# Editing a nanobody against a bacterial nucleotidyltransferase domain protein

The target was a bacterial nucleotidyltransferase domain-containing protein, and the sequence used may represent just one domain of it.

Target sequence: MGDDVVIVRKDAAHTLDELARLAAPSLEQAGALRAVAFGSWARGEADGYSDLDLAVVLPTDLPMLERGSLLRNLVESLPVAVDLLVYTPEEFDRGMQRGYGVFEALVREGVTIYQRRSD

The site spanned strands carrying the target's Asp53, Asp83, Leu84 and Leu85, helical positions including Met64, Leu65 and Val102, and loop residues such as Asp51 and Tyr100. The binder was a nanobody, a single antibody domain with three binding loops, CDR1 to CDR3.

Starting nanobody: QLQLVESGGGLVQPGGSLRLSCEASGFTFTTHIHYWYRQAPGKQRELVAFILRRGTPDYADSVKGRFTISRDNAKNTVYLQMNSLRPEDTAIYYCVTGSFSSKHASTYWGKGTPVTVSS

Residues are numbered sequentially along each chain, without an antibody numbering scheme. All structures and binding effects here were computed, and none was measured. Each trial made one edit to the working design, meaning the best design up to that point.

## Trial 1: I33R

Arginine replaced Ile33 in the binder's CDR1. The starting nanobody could not be placed reliably on the target, so the isoleucine had no contacts to assign. The edit was predicted to boost binding greatly and entered the working design.

Arg33 formed a salt bridge with the target's Asp83, hydrogen-bonded to the backbone of Leu84 and lay against Leu85. Arginine probably suited this strand because it combines a long, partly nonpolar stem with a positive tip that donates hydrogen bonds.

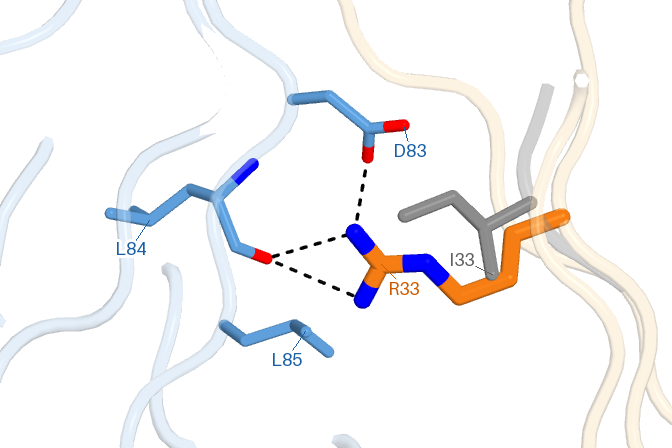
I33R, with the old side chain in gray, the new one in orange and the target's Asp83, Leu84 and Leu85 in blue. Throughout, dashed lines are the polar contacts of just the one model drawn; the discussion ignores those that don't recur across predictions.

## Trial 2: F100Q

The binder's Phe100, in CDR3, only grazed the target's Val75, Val82 and Leu84. With glutamine in its place the design ranked about the same, so phenylalanine stayed.

Gln100 made similarly faint contact with the target's Leu65, Gly68, Val82 and Leu84. The ring apparently had little packing to lose.

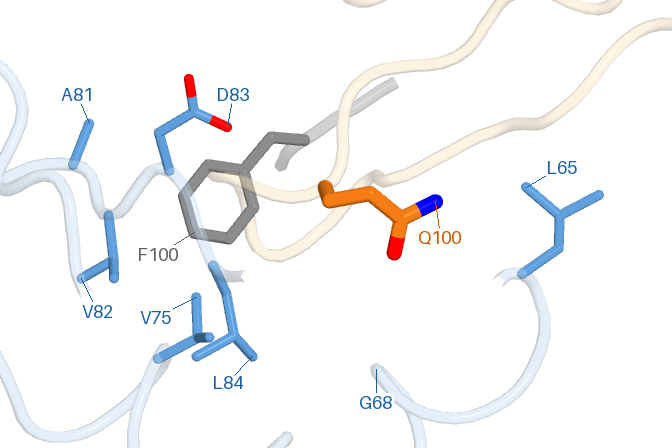
F100Q among target residues including Leu65, Gly68, Val75, Val82 and Leu84.

## Trial 3: S102G

Further along CDR3, Ser102, which brushed the target's Val75, became glycine. Predicted binding was essentially unchanged, and the edit was dropped.

Gly102 sat just within reach of the target's Val75 and Glu76, suggesting a peripheral position where the serine hydroxyl added little.

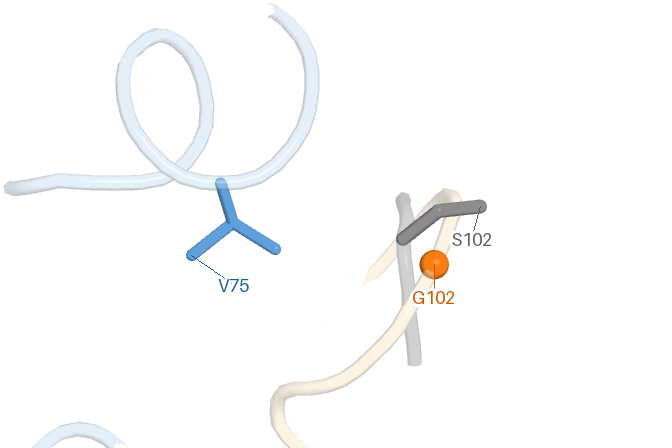
S102G beside the target's Val75.

## Trial 4: R53M

Arg53 in CDR2, which formed salt bridges with the target's Asp51 and Asp83, was changed to methionine. The variant ranked roughly level with the working design and was not adopted.

Met53 lost both bridges but rested against the target's Asp83. That packing may have compensated, or the bridges may have been worth little, since charged groups must shed water to pair.

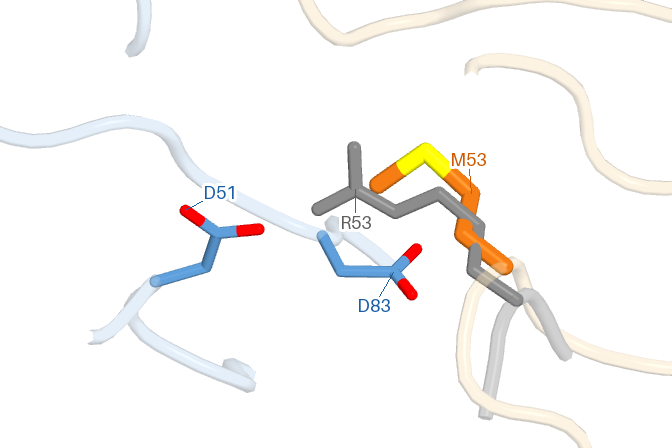
R53M with the target's Asp51 and Asp83.

## Trial 5: K103G

Glycine replaced CDR3's Lys103, which had only marginal contact with the target's Glu76. This made no appreciable difference to predicted binding, and lysine was retained.

Gly103 skimmed the target's Gly68, Ser69, Arg72 and Glu76. Elsewhere, binder Pro57 gained a backbone hydrogen bond with target Val102, while binder Asp61 and Val96 lost their packing against target Arg98 and Leu65, respectively. These shifts may have cancelled out.

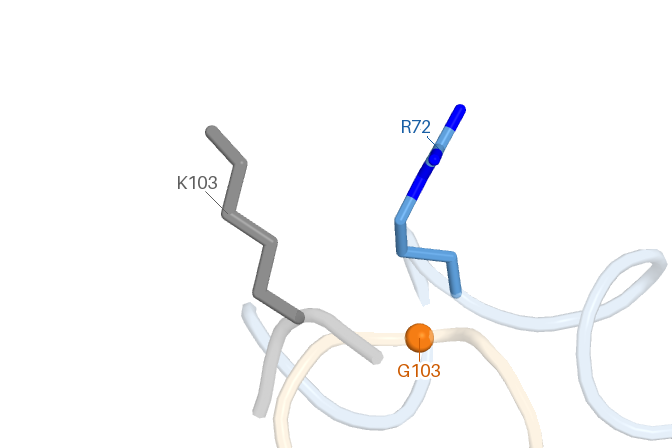
K103G near the target's Arg72, with the old binder laid onto the new pose.

## Trial 6: K103H

The same lysine, at the fringe of the target's Glu76, was next exchanged for histidine. The ranking hardly moved, leaving the working design as it was.

His103 also made only glancing contact with that glutamate. With lysine, glycine and histidine faring alike, this side chain seemed to matter little.

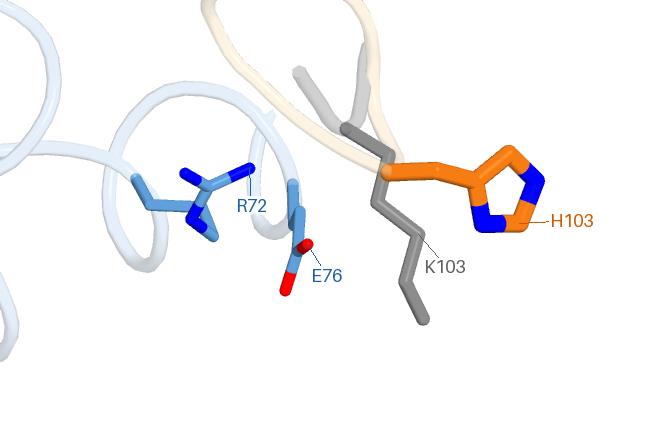
K103H near the target's Arg72 and Glu76.

## Trial 7: F50Y

Phe50 in CDR2 nestled against the target's Met64, Leu85 and Val102. Tyrosine, which adds a hydroxyl to the ring, was predicted to diminish binding and was set aside.

Tyr50 held on to the target's Leu85 and Val102 and gained a hydrogen bond to Tyr87, but no longer packed against Met64. The new bond apparently did not repay the poorer fit to this hydrophobic patch.

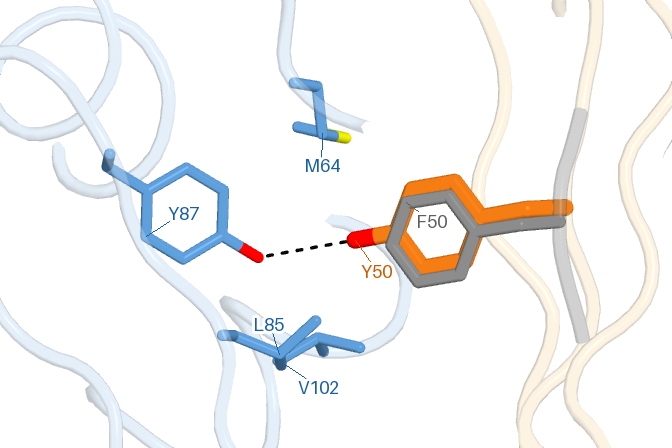
F50Y with the target's Met64, Leu85, Tyr87 and Val102.

## Trial 8: F50Q

Glutamine then took Phe50's place against the same three hydrophobic target residues. This design ranked lower and was not kept.

Gln50 scarcely reached the target's Met64, Leu85 and Tyr87. Binder Pro57 and Asp58 gained hydrogen bonds to the target's Val102 backbone and Tyr87, respectively, but the loss of the ring's broad nonpolar surface probably outweighed them.

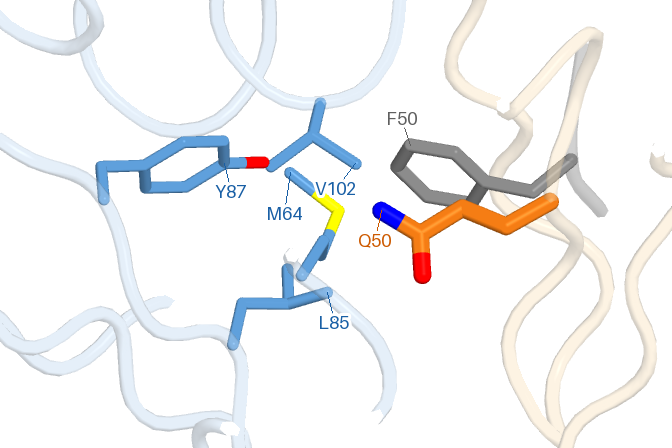
F50Q beside the target's Met64, Leu85, Tyr87 and Val102.

## Trial 9: F50R

Arginine was substituted for Phe50, the ring lying on the target's Met64, Leu85 and Val102. Predicted binding was much weaker, and phenylalanine remained.

No reliable complex emerged, so there were no new contacts to inspect. A likely cause was the cost of burying a charge among nonpolar side chains.

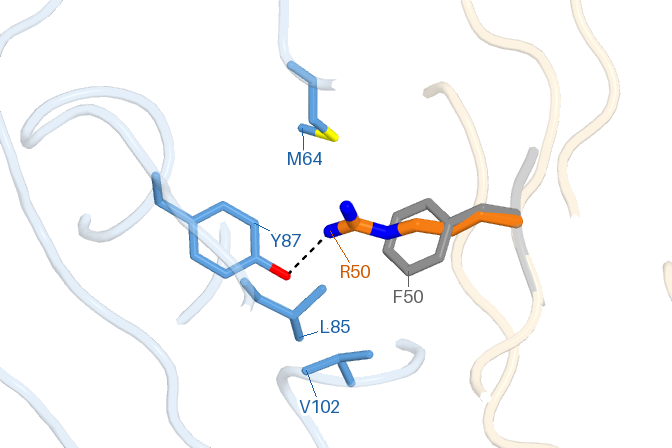
F50R with the target's Met64, Leu85, Tyr87 and Val102.

## Trial 10: R33Y

The binder's Arg33, which engaged the target's Asp83, Leu84 and Leu85, became tyrosine. The variant ranked far lower and was discarded.

Its position on the target was uncertain. Tyrosine cannot form arginine's salt bridge, and its rigid ring may have fitted poorly against the strand.

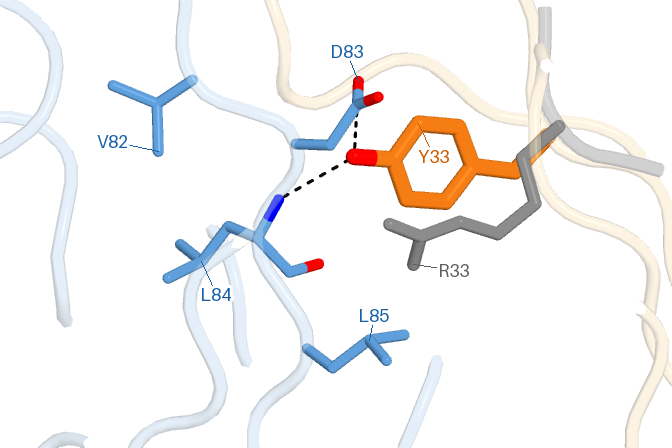
R33Y alongside the target's Val82, Asp83, Leu84 and Leu85.

## Trial 11: Y35K

Tyr35 in CDR1 leaned on the target's Leu65. Changing it to lysine was predicted to diminish binding sharply, so tyrosine stayed.

The nanobody could no longer be placed with confidence. Plausibly, a flexible, charged chain was a poor substitute for an aromatic face covering a leucine.

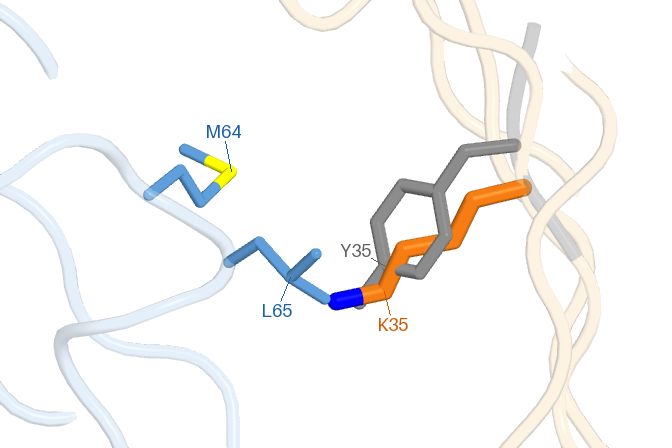
Y35K near the target's Met64 and Leu65.

## Trial 12: V96D

Aspartate replaced Val96 in CDR3, another residue packed against the target's Leu65. Predicted binding became far weaker, and the edit was rejected.

The modelled complex was too uncertain to interpret. Together with Y35K, the result suggested that the surface around the target's Leu65 tolerates charge poorly.

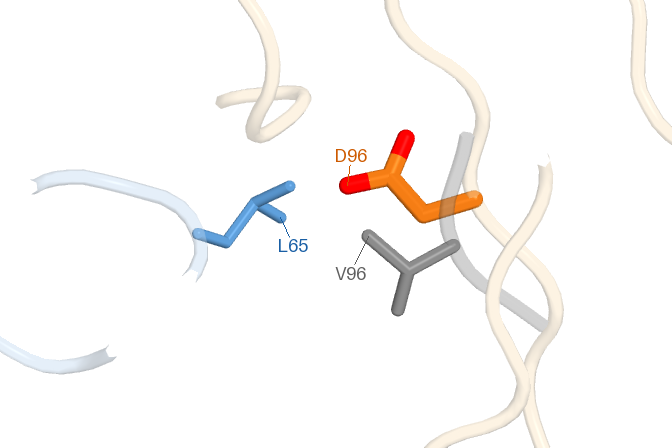
V96D beside the target's Leu65.

## Trial 13: D58Q

Asp58 in CDR2, in loose contact with the target's Tyr87 and the stretch from Tyr100 to Phe103, was changed to glutamine. The variant ranked far higher and became the working design, now I33R+D58Q.

Gln58 packed against the target's Tyr100 and hydrogen-bonded to its backbone, while binder Pro57 gained a backbone-to-backbone hydrogen bond with target Val102. Glutamine is longer than aspartate, neutral and able to donate hydrogen bonds, which probably helped this segment settle onto the target.

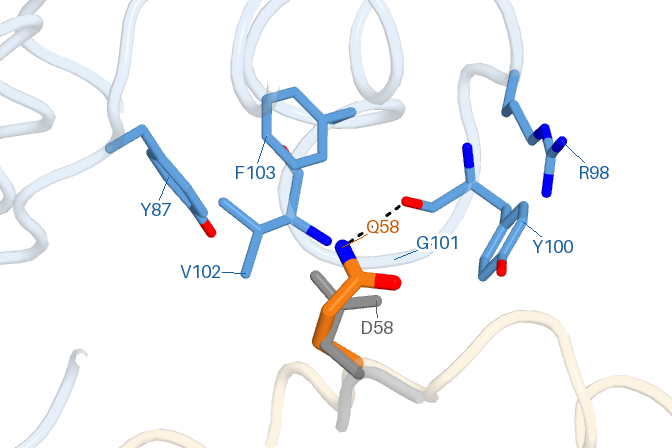
D58Q with the target's Tyr87, Arg98 and Tyr100 through Phe103.

## Trial 14: R33I

With Gln58 present, the binder's Arg33 was reverted to isoleucine. The arginine had still been engaging the target's Asp83, Leu84 and Leu85. Predicted binding was weaker after the reversion, so arginine was retained.

Ile33 merely brushed the target's Leu84 and Leu85, without the salt bridge or hydrogen bond, and binder Lys103 lost packing against target Glu76. Unlike the starting nanobody, this variant could be placed on the target, suggesting that Gln58 supported the complex while Arg33 added polar contacts of its own.

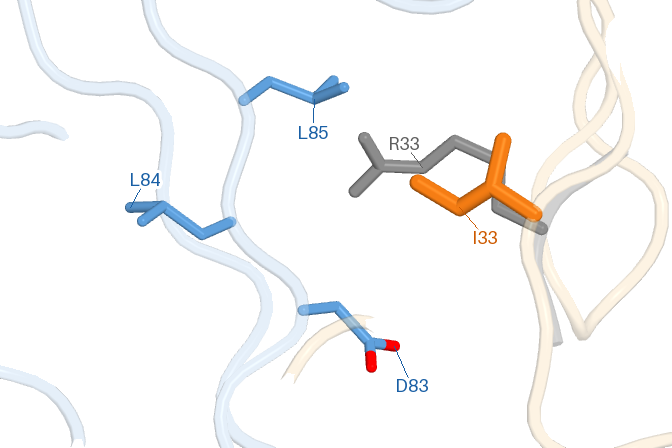
R33I alongside the target's Asp83, Leu84 and Leu85.

## Trial 15: Q58F

Phenylalanine replaced the binder's Gln58, which lay against the target's Tyr100 and bonded to its backbone. The design ranked much lower and was dropped.

No dependable binding arrangement was found. Phenylalanine's side chain cannot make that hydrogen bond, and its bulk may have crowded the target's loop.

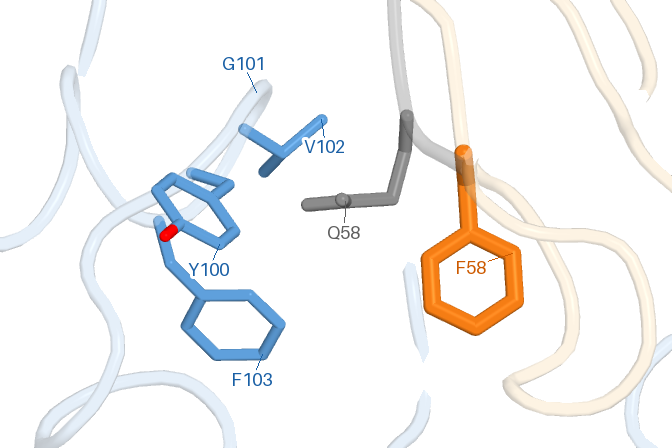
Q58F near the target's Tyr100, Gly101, Val102 and Phe103.

## Trial 16: R53H

In the working design, the binder's Arg53 now formed a salt bridge with the target's Asp51 alone. Histidine here was predicted to diminish binding and was not carried forward.

His53 hydrogen-bonded to the target's Asp51 and Asp83 and packed against the latter, but binder Leu52 lost its packing with target Val102. Since methionine had been tolerated in an earlier design, lost charge was an incomplete explanation. The shorter, stiffer histidine may have shifted CDR2.

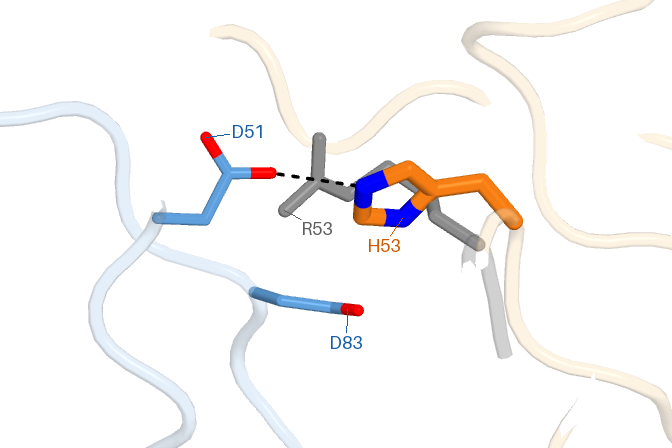
R53H with the target's Asp51 and Asp83.

## Trial 17: F50I

The binder's Phe50, still seated on the target's Met64, Leu85 and Val102, became isoleucine. Predicted binding was far weaker, and the working design kept its ring.

Ile50 only grazed the target's Met64 and Leu85. Binder Leu52 lost its packing with target Val102, and binder Gln58 traded its hold on target Tyr100 for a hydrogen bond to the Val102 backbone. Hydrophobicity alone seemed insufficient: phenylalanine's size and flat shape probably filled the patch and also positioned its CDR2 neighbours.

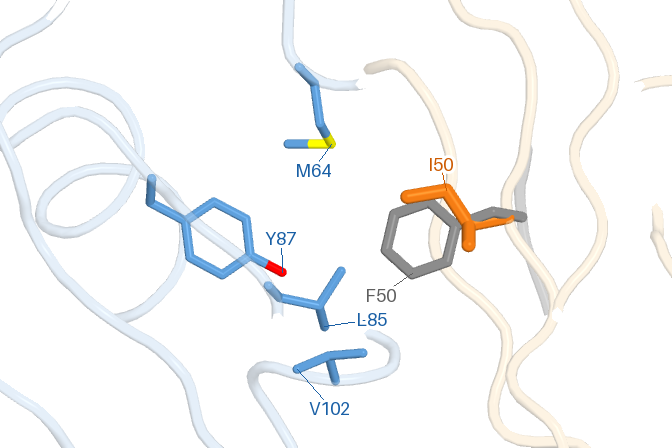
F50I beside the target's Met64, Leu85, Tyr87 and Val102.

## Trial 18: R54Q

Glutamine replaced Arg54 in CDR2, which had only slight contact with the target's Asp51. The design ranked higher, and the edit was kept.

Gln54 hydrogen-bonded to the target's Asp53 and packed against it. Next door, the binder's Arg53 gained packing against target Asp83 and a hydrogen bond to it from its own backbone. Even beside acidic residues, a neutral amide that fitted was apparently worth more than a loosely placed positive charge.

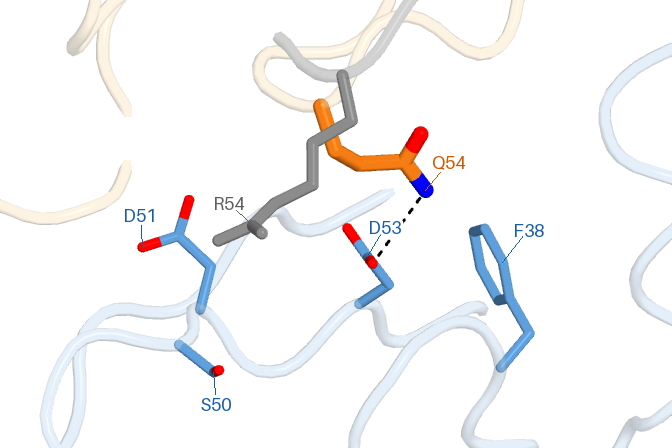
R54Q with the target's Phe38, Ser50, Asp51 and Asp53.

## The resulting design

The best design overall was I33R+R54Q+D58Q. It ranked far higher than the starting nanobody, and its interface was predicted with confidence.

Final sequence: QLQLVESGGGLVQPGGSLRLSCEASGFTFTTHRHYWYRQAPGKQRELVAFILRQGTPQYADSVKGRFTISRDNAKNTVYLQMNSLRPEDTAIYYCVTGSFSSKHASTYWGKGTPVTVSS

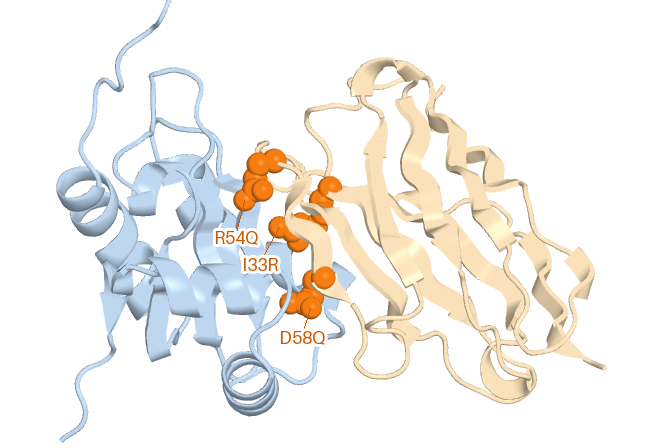
The whole complex, with the target in pale blue, the binder in pale orange and the side chains of I33R+R54Q+D58Q as orange spheres.

## What this target wants from a binder

The predictions favored a closely fitted hydrophobic centre. Binder Phe50 covered the target's Met64, Leu85 and Val102, and outranked tyrosine, glutamine, arginine and isoleucine. The target's Leu65 was surrounded by binder Tyr35 and Val96, along with the untested Tyr37, Thr107 and Trp109.

Around that centre, they favored polar side chains with the reach to meet specific partners: arginine at binder position 33 for the target's Asp83 and Leu84 backbone, glutamine at 58 for its Tyr100 backbone, and glutamine at 54 for its Asp53. Binder position 53 did as well with methionine as with arginine in an earlier design, and less well with histidine in a later one. The edits at binder positions 100, 102 and 103 made little difference.

For stronger predicted binding, the things to avoid were charge at binder positions 35, 50 and 96, aromatic rings in place of Arg33 or Gln58, and giving up Phe50's packing, even in exchange for a new hydrogen bond.